Minibinder variants against a Cytophagales DUF3806 protein

The target was a DUF3806 domain-containing protein from Cytophagales, possibly one domain of a longer chain. Its site combined helical surface with loops, one rich in glutamine and another in proline.

Target sequence: MDRTEKERRKEDFESWITFMPDKIIVLKEALPFEISKNLDYSSSSLDLIERYLLDKYTREDFSKNENKYFLDQLASYLGTTCKRNWQNSFWDIELDDEQQAFFGVPILKIKESPLPPFSPYHTLTALFSRKRGNFLSTILESTKKMLERER

Starting binder, 70 residues: DAAYELLVAYNRAGTESKTVEELIERAREVVRAMRRFLEATDPDDPNFDIVRLYLEILEQFLEEVLRRRQ

A model of the two together, with the target as the first chain:
């Protein structure tokens, strides 16, 4: 990746962080009121979102380009929810090592933890493989427990 | 705990490998270990879904790496 492209992607990442709250507002407008009124960054709010997605979409439908802004809004909410729940977590982006699995996408890292970084985008697409309805909330809580173990 | 150690191994494969070939070999070892864990673990175990998530990501990553090397 050349230096100019890296600088542009860094600026896009910083803008992405800055406008997360606005994207969450748009998400609330896009979801049914019964769901949006309960988006309180809780484990249970992730269940509501997940079950709505599983009811409304197949993996193929959700992956269509027409849903890219909706996916980004969901990623903003999921990422913010995880960041609020995971002590010492911070946003980062890998733009140097193209070998990294999460190269070029926003990730949550946890300071001084050997646990892998977390990608909201990749996690949202993965929820369709099991269709359990509690995939997101289980990831939130399982990671939280593992971090408590590290203390 | 087995799930924690699998996630650590996943992270180390990505951060400690010095060549693409080493990355592929270490990632494949992690894939196999994660699959064994999922086969032996109750799907309702809280750690099942987090290991399943990272397995899917790692498999997608390996597919992309192998595709680029063709």
């Amino acid at each position: 990746m050349d230096r100019t492209e890296k600088e542009r992607r860094k600026e896009d990442f910083e803008s992405w962080i800055t406008f997360m709250p606005d994207k969450i507002i748009v998400l609330k407008e896009a979801l049914p009121f019964e769901i949006s009124k309960n988006l309180d960054y809780s484990s249970s709010s992730l269940d509501l979102i997940e079950r709505y997605l599983l009811d409304k979409y197949t993996r193929e439908d959700f992956s269509k380009n027409e849903n890219k802004y909706f996916l980004d809004q969901l990623a903003s909410y999921l990422g913010t929810t995880c960041k609020r729940n995971w002590q010492n977590s911070f946003w980062d982006i890998e733009l140097d090592d193209e070998q990294q699995a999460f190269f070029g996408v926003p990730i949550l890292k946890i300071k001084e933890s050997p646990l892998p970084p977390f990608s909201p985008y990749h996690t949202l697409t993965a929820l369709f493989s099991r269709k359990r309805g509690n995939f997101l909330s289980t990831i939130l809580e399982s990671t939280k427990k593992m971090l408590e173990r590290e203390r | 705990d087995a799930a924690y150690e699998l996630l650590v191994a996943y992270n180390r494969a990505g951060t400690e490998s010095k060549t693409v070939e080493e990355l592929i070999e270490r990632a494949r070892e992690v894939v196999r270990a994660m699959r064994r864990f999922l086969e032996a673990t109750d799907p309702d175990d809280p750690n099942f879904d987090i290991v399943r998530l990272y397995l899917e990501i790692l498999e997608q990553f390996l597919e992309e790496v192998l595709r680029r090397r063709q």

The binder's first helix lay along target Pro114, Leu115, Pro116 and Met146, while its third ran from around target Arg132 and Phe135 to Gln99. All structures and outcomes were computed, not measured by experiment. Each variant was built on the best design so far, the incumbent, and compared with it.

1. The predicted effect of G14D/V20Y/E56R, relative to the starting design, was to reduce binding sharply. No reliable binding arrangement emerged. Binder Gly14 had made a backbone hydrogen bond to target Gln100, Val20 had grazed target Gln99, and Glu56 had hydrogen-bonded to target Ser129. Added bulk or altered charge could have been responsible.

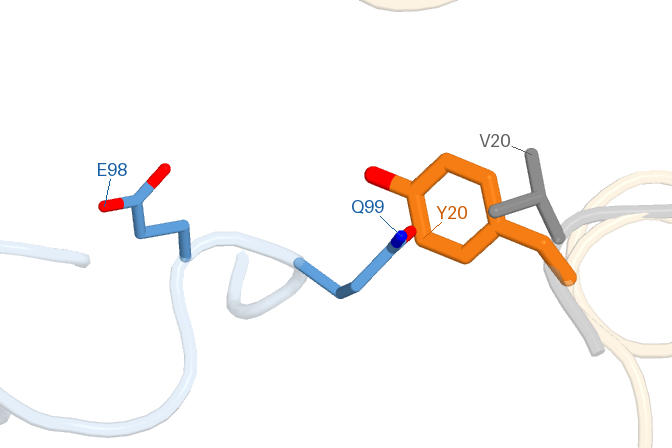
V20Y laid onto the earlier pose near target Glu98 and Gln99, with the old side chain gray, the new one orange and target residues blue. These views use one predicted model apiece and draw its polar contacts as dashes; the text follows the consensus of the predictions, so the two can differ.

2. When L7R/R52A/L53V was introduced, predicted binding declined steeply. Binder Arg7 kept leucine's contacts with target Leu115, Pro116 and Met146 and hydrogen-bonded to Thr143, but brought charge into a nonpolar patch. In the third helix, Ala52 hardly reached target Arg130 and Val53 lost target Thr123, so thinner packing may also have contributed.

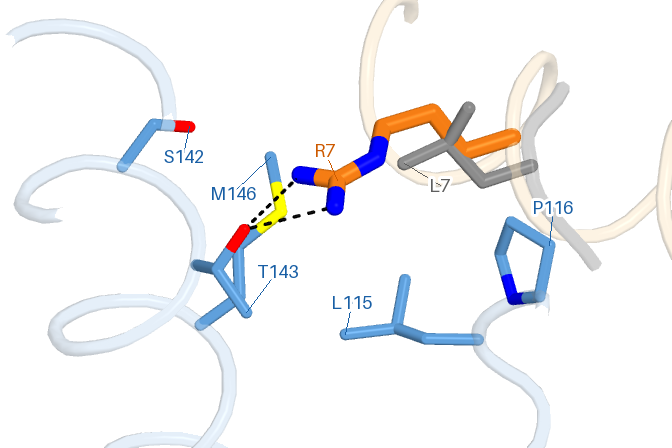
L7R among target Leu115, Pro116, Thr143 and Met146.

3. Computed against the incumbent, Y4E/V20P/R52F was strongly negative for binding. The binder could not be placed with confidence. Its Tyr4 had rested on target Leu115, Met146, Arg149 and Glu150, and its Arg52 on target Arg130. Losing the tyrosine ring and putting a backbone-kinking proline into the second helix were both plausible causes.

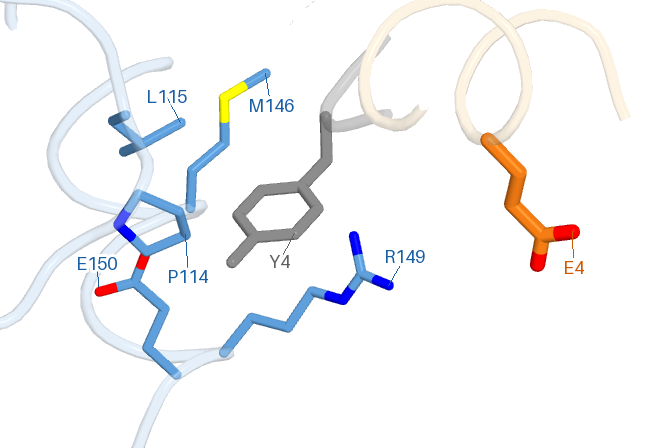
Y4E laid onto the earlier pose near target Leu115, Met146, Arg149 and Glu150.

4. According to the model, Y4F likely diminished binding a great deal. Removing only the hydroxyl of binder Tyr4 cost the hydrogen bond to target Glu150. The ring still touched target Leu115 and Glu150, but left Met146 and Arg149 for Pro114, suggesting that the hydroxyl had held it in place.

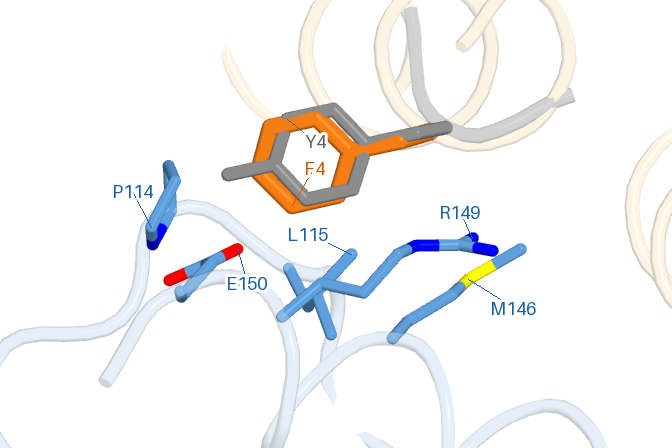
Y4F beside target Pro114, Leu115, Met146 and Glu150.

5. A3V/E5R/L7F, in the binder's first helix, strongly disfavored binding in the prediction. Val3, like alanine, only brushed target Met146, and Arg5 gave up glutamate's salt bridge to target Arg149. Phe7 added a contact with target Pro114, but binder Tyr4 left target Leu115, Met146 and Arg149, perhaps crowded by the new ring.

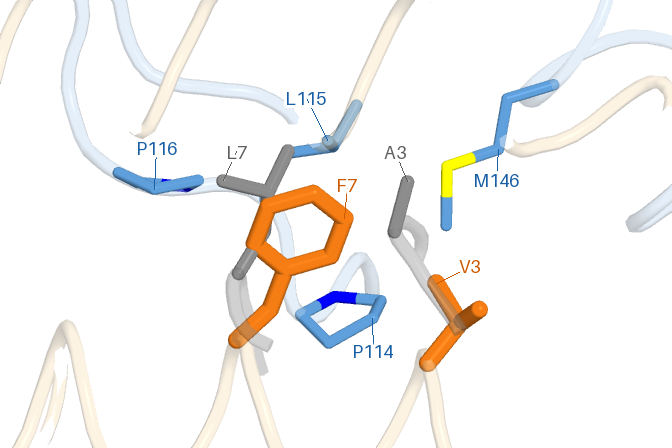
L7F and A3V near target Pro114, Leu115, Pro116 and Met146.

6. What D44S/D49T/Y54W did to modelled binding was to weaken it greatly. Binder Asp44 and Asp49 had both formed salt bridges with target Arg132, which neutral serine and threonine could not replace. Trp54 kept target Pro116 and reached Phe118, but lost tyrosine's hydrogen bond to the Pro117 backbone. The binder shifted, plausibly for want of these polar anchors.

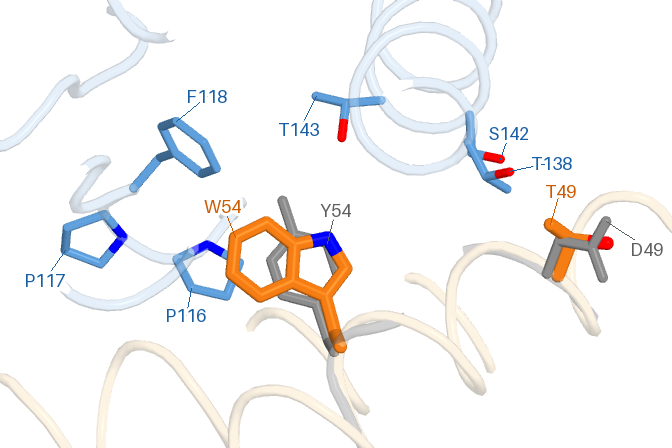
D49T and Y54W near target Pro116, Pro117, Phe118, Thr138 and Ser142, with the old binder laid onto the new pose.

7. With A3L/L53V/I57M in the incumbent, predicted binding fell heavily. The model found no dependable complex. Binder Ala3 had been peripheral, whereas Leu53 had nestled against target Thr123, Phe135 and Ile139, and Ile57 against target Phe102 and His122. Reshaping both packing residues may have spoiled the third helix's fit.

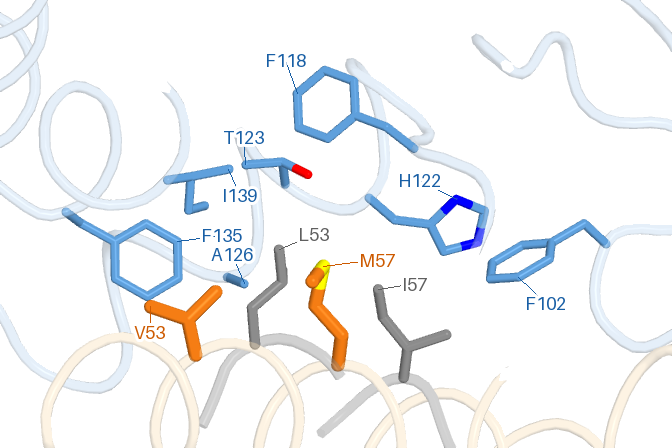
L53V and I57M near target Phe102, His122, Thr123, Phe135 and Ile139.

8. The computed outcome for V8I was strongly negative for binding. Isoleucine touched target Pro114 as valine had, but the binder moved. Its Asn11 lost the hydrogen bond to the target's Pro114 backbone, and its Tyr4 left target Leu115 and Arg149. Even one extra carbon apparently disturbed the seating of the first helix.

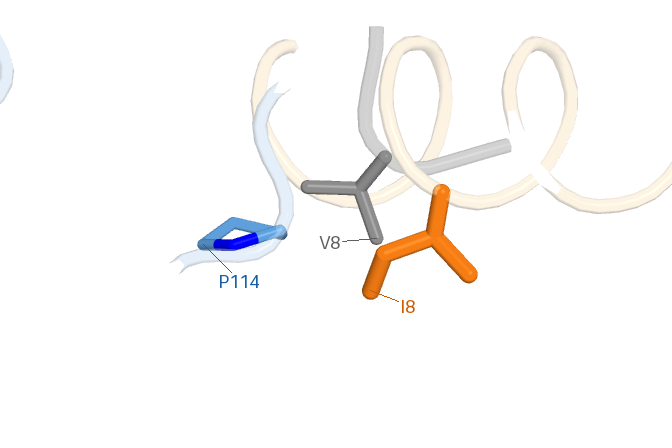
V8I against target Pro114.

9. The model suggested that L7Y/N11D/E56Q greatly diminished binding. Binder Tyr7 retained leucine's partners, but Asp11 lost asparagine's packing on target Leu115 and Pro116 and its hydrogen bond to the Pro114 backbone. Aspartate lacks the amide that can donate to a backbone carbonyl. Binder Gln56 also lost the hydrogen bond to target Ser129, so the cause was not isolated.

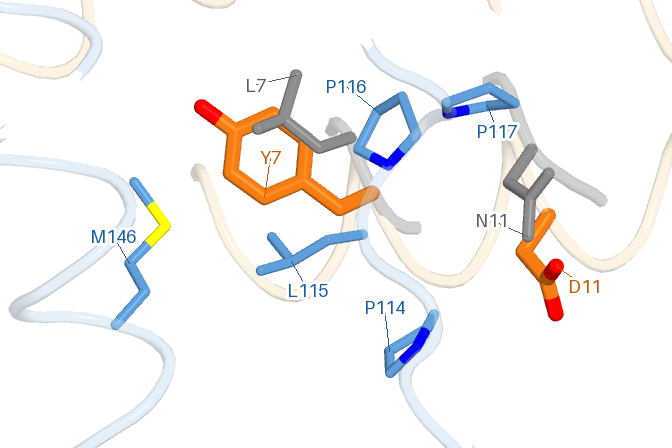
L7Y and N11D along target Pro114, Leu115 and Pro116.

10. Y4E alone, within the binding region, strongly disfavored predicted binding. No trustworthy pose was found, so this mutation would have sufficed to explain variant 3. Glutamate removed the ring that had covered target Leu115 and Met146, and probably put a negative charge beside target Glu150.

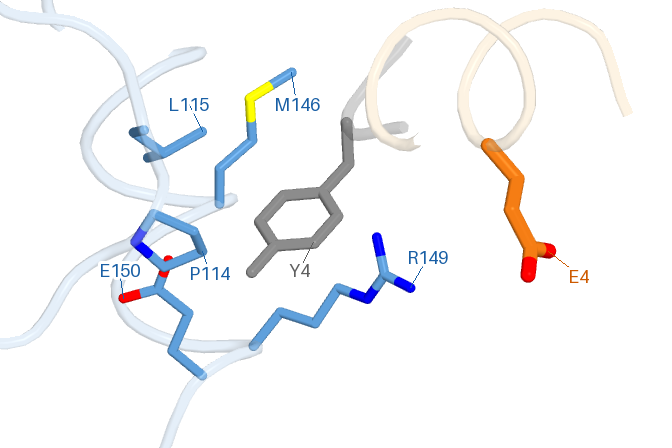
Y4E laid onto the earlier pose beside target Leu115, Met146 and Glu150.

11. The expected effect of Y4I/L23I/L53M was to reduce binding. Binder Ile4 touched only target Pro114, with none of tyrosine's contacts. Ile23 stayed at the fringe near target Gln99, while Met53 traded target Thr123 for Thr138. The binder shifted, and its Leu7 and Asn11 came off target Leu115, consistent with Tyr4 having steadied that helix.

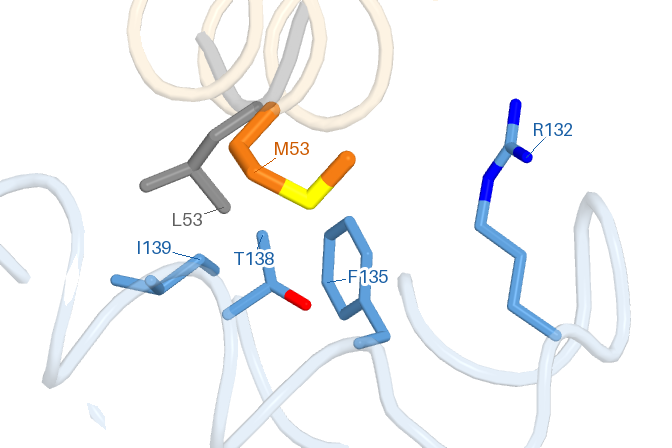
L53M near target Phe135, Thr138 and Ile139, with the old binder laid onto the new pose.

12. When G14Y was introduced, modelled binding declined sharply. The new ring lay against target Ala101 and Phe102, but glycine's backbone hydrogen bond to target Gln100 disappeared. The binder moved, its Tyr4 leaving target Met146 and Arg149 and its Leu7 leaving Pro116. The original pose seemed to have no room for this much bulk.

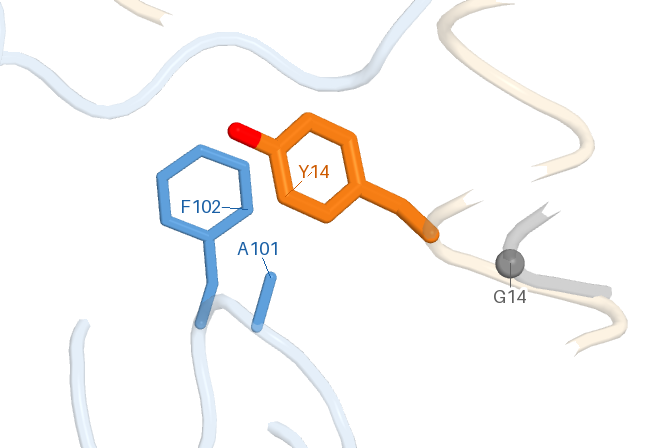
G14Y against target Ala101 and Phe102.

13. Computed against the incumbent, V8F was strongly negative for binding. The ring found no partner beyond target Pro114, and the binder shifted much as it had with V8I. Its Tyr4 and Asn11 lost target Leu115, and its Arg52 ended up near the like charge of target Arg132.

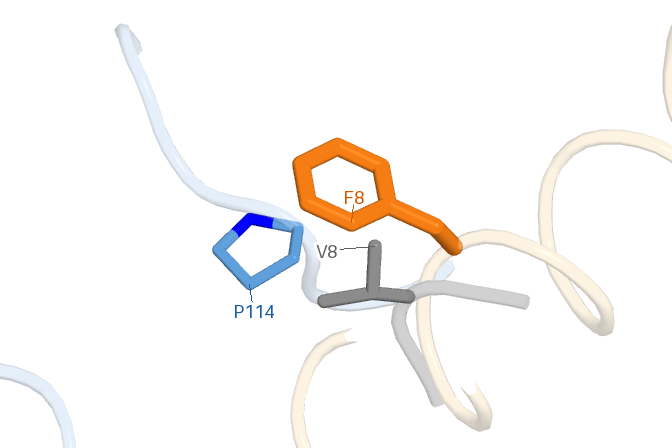
V8F against target Pro114.

14. From the model's results, V20T likely enhanced binding greatly. Threonine is about the size of valine but carries a hydroxyl, which might suit the polar target Gln99. Still, it only grazed that residue, as valine had, while binder Tyr4 lost target Arg149 and binder Ile50 lost target Met146. The contacts did not explain the gain. This variant became the incumbent.

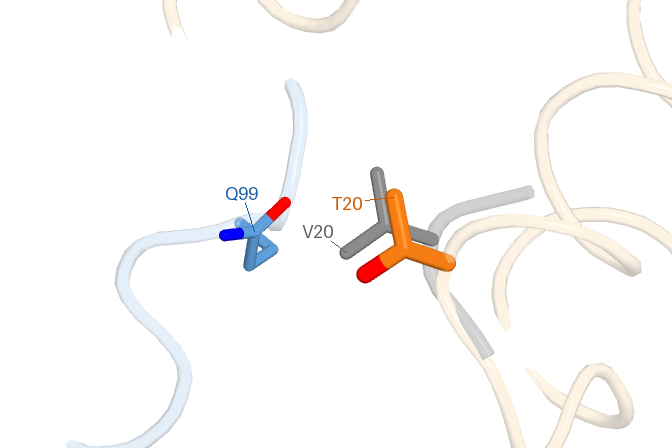
V20T beside target Gln99.

15. V8A, made on the V20T design, strongly disfavored predicted binding. Alanine still touched target Pro114, but farther away binder Phe48 lost target Arg130 and binder Ile50 lost target Ile139. With both larger and smaller replacements faring poorly, valine appeared to set the spacing at Pro114, although the link to those distant losses was unclear.

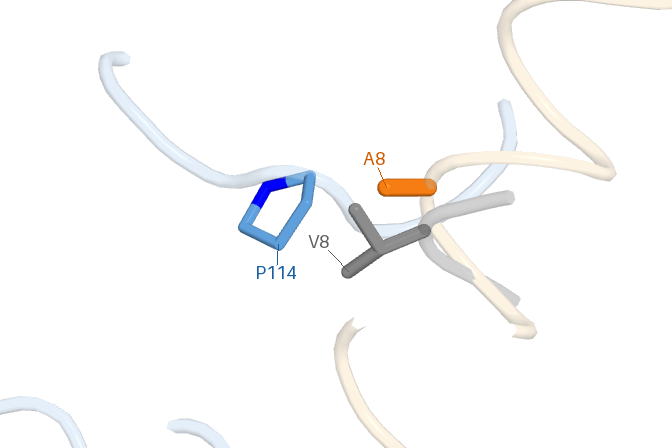
V8A against target Pro114.

16. The predicted effect of F48Y/R52F/F61Q was to improve binding. Binder Tyr48 kept the contact with target Arg130, and Phe52 lay against both Ser129 and Arg130, removing a positive charge from beside that arginine. Binder Gln61 exchanged phenylalanine's packing on target Gln99 and Gln100 for a hydrogen bond to the Gln99 backbone, keeping Ala101. Binder Thr20 now also rested on Gln99. No single mutation could be credited, and all three were carried forward. R52F had also been in variant 3, but alongside Y4E.

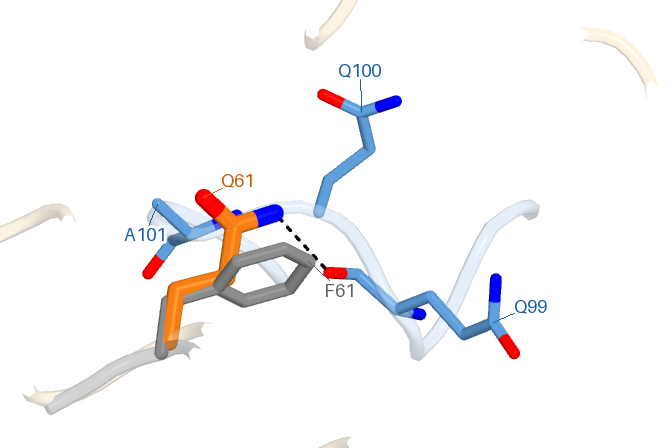
F61Q beside target Gln99, Gln100 and Ala101.

17. When D1Q/L53Y/Q61I was introduced into the new incumbent, predicted binding declined. Binder Gln1 lost aspartate's salt bridge to target Arg149, and Ile61 could not hydrogen-bond to the target's Gln99 backbone. Tyr53 gained hydrogen bonds to target Thr123 and the Ser119 backbone and reached His122 and Ala126, but left Ile139, while binder Ile57 lost target His122. The losses apparently outweighed the new contacts.

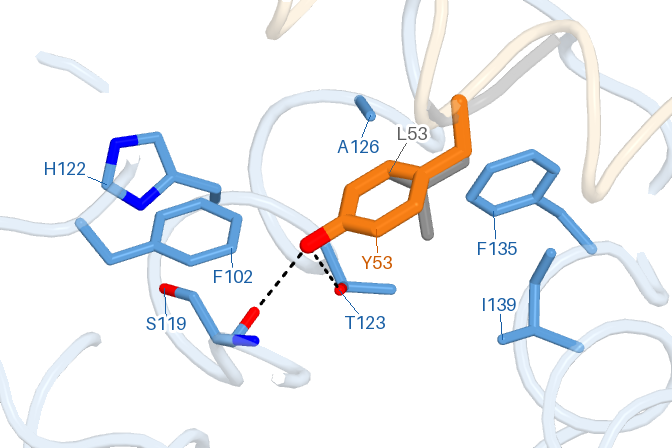
L53Y among target Ser119, His122, Thr123, Ala126, Phe135 and Ile139.

18. The computed outcome for L7E/F52L/E56A was strongly negative for binding. The complex could not be modelled reliably. Binder Glu7 introduced charge where leucine had met nonpolar target Leu115, Pro116 and Met146, and Leu52 removed the ring beside target Arg130. Ala56 could make neither glutamate's salt bridge to target Arg59 nor its hydrogen bond to Ser129. Any of these could have contributed.

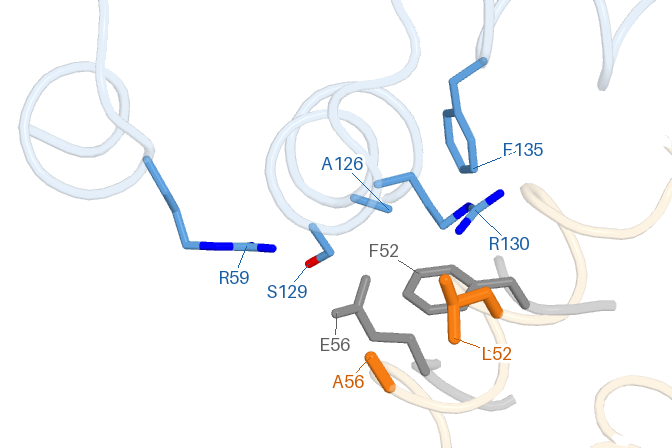
F52L and E56A laid onto the earlier pose near target Arg59, Ser129 and Arg130.

The best design overall was variant 16, carrying V20T/F48Y/R52F/F61Q. It was predicted to bind far better than the start, with a confidently modelled interface in which binder Thr20 also hydrogen-bonded to target Gln99.

Final sequence: DAAYELLVAYNRAGTESKTTEELIERAREVVRAMRRFLEATDPDDPNYDIVFLYLEILEQQLEEVLRRRQ

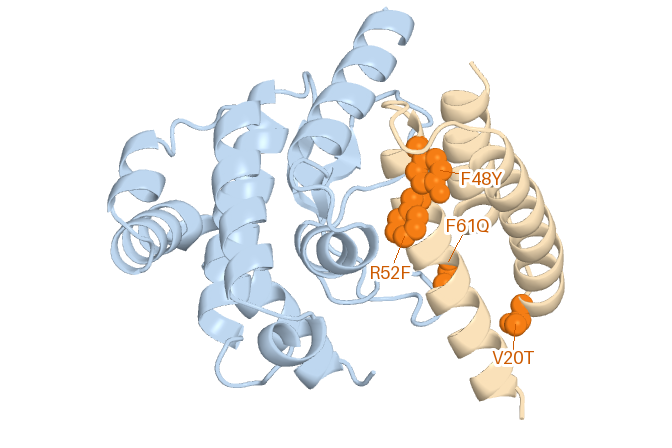
The final complex, with the target pale blue, the binder pale orange and side chains that differ from the start as orange spheres.

The predictions favored a closely fitted first helix along the target's Pro114 to Pro116 loop. Single mutations supported binder Tyr4, with its ring on target Leu115 and Met146 and its hydroxyl at Glu150, a mid-sized Val8 against target Pro114, and a compact Gly14 by target Gln100. Combined mutations suggested, less firmly, keeping a nonpolar Leu7 and the amide of Asn11.

Elsewhere, the predictions favored polar partners for target Gln99, most clearly binder Thr20 and possibly Gln61. The remaining preferences also came from combined mutations: nonpolar binder Leu53 and Ile57 on the target's hydrophobic surface, Tyr54 at the target's Pro117 backbone, and aromatic Tyr48 and Phe52 by target Arg130. Acidic binder residues faced the target's arginines, with Asp44 and Asp49 at Arg132, Glu56 at Arg59 and Asp1 at Arg149. The changes to avoid, on these predictions, were replacing binder Tyr4, resizing Val8, adding bulk at Gly14 and, more tentatively, putting charge at Leu7 or removing those acidic partners.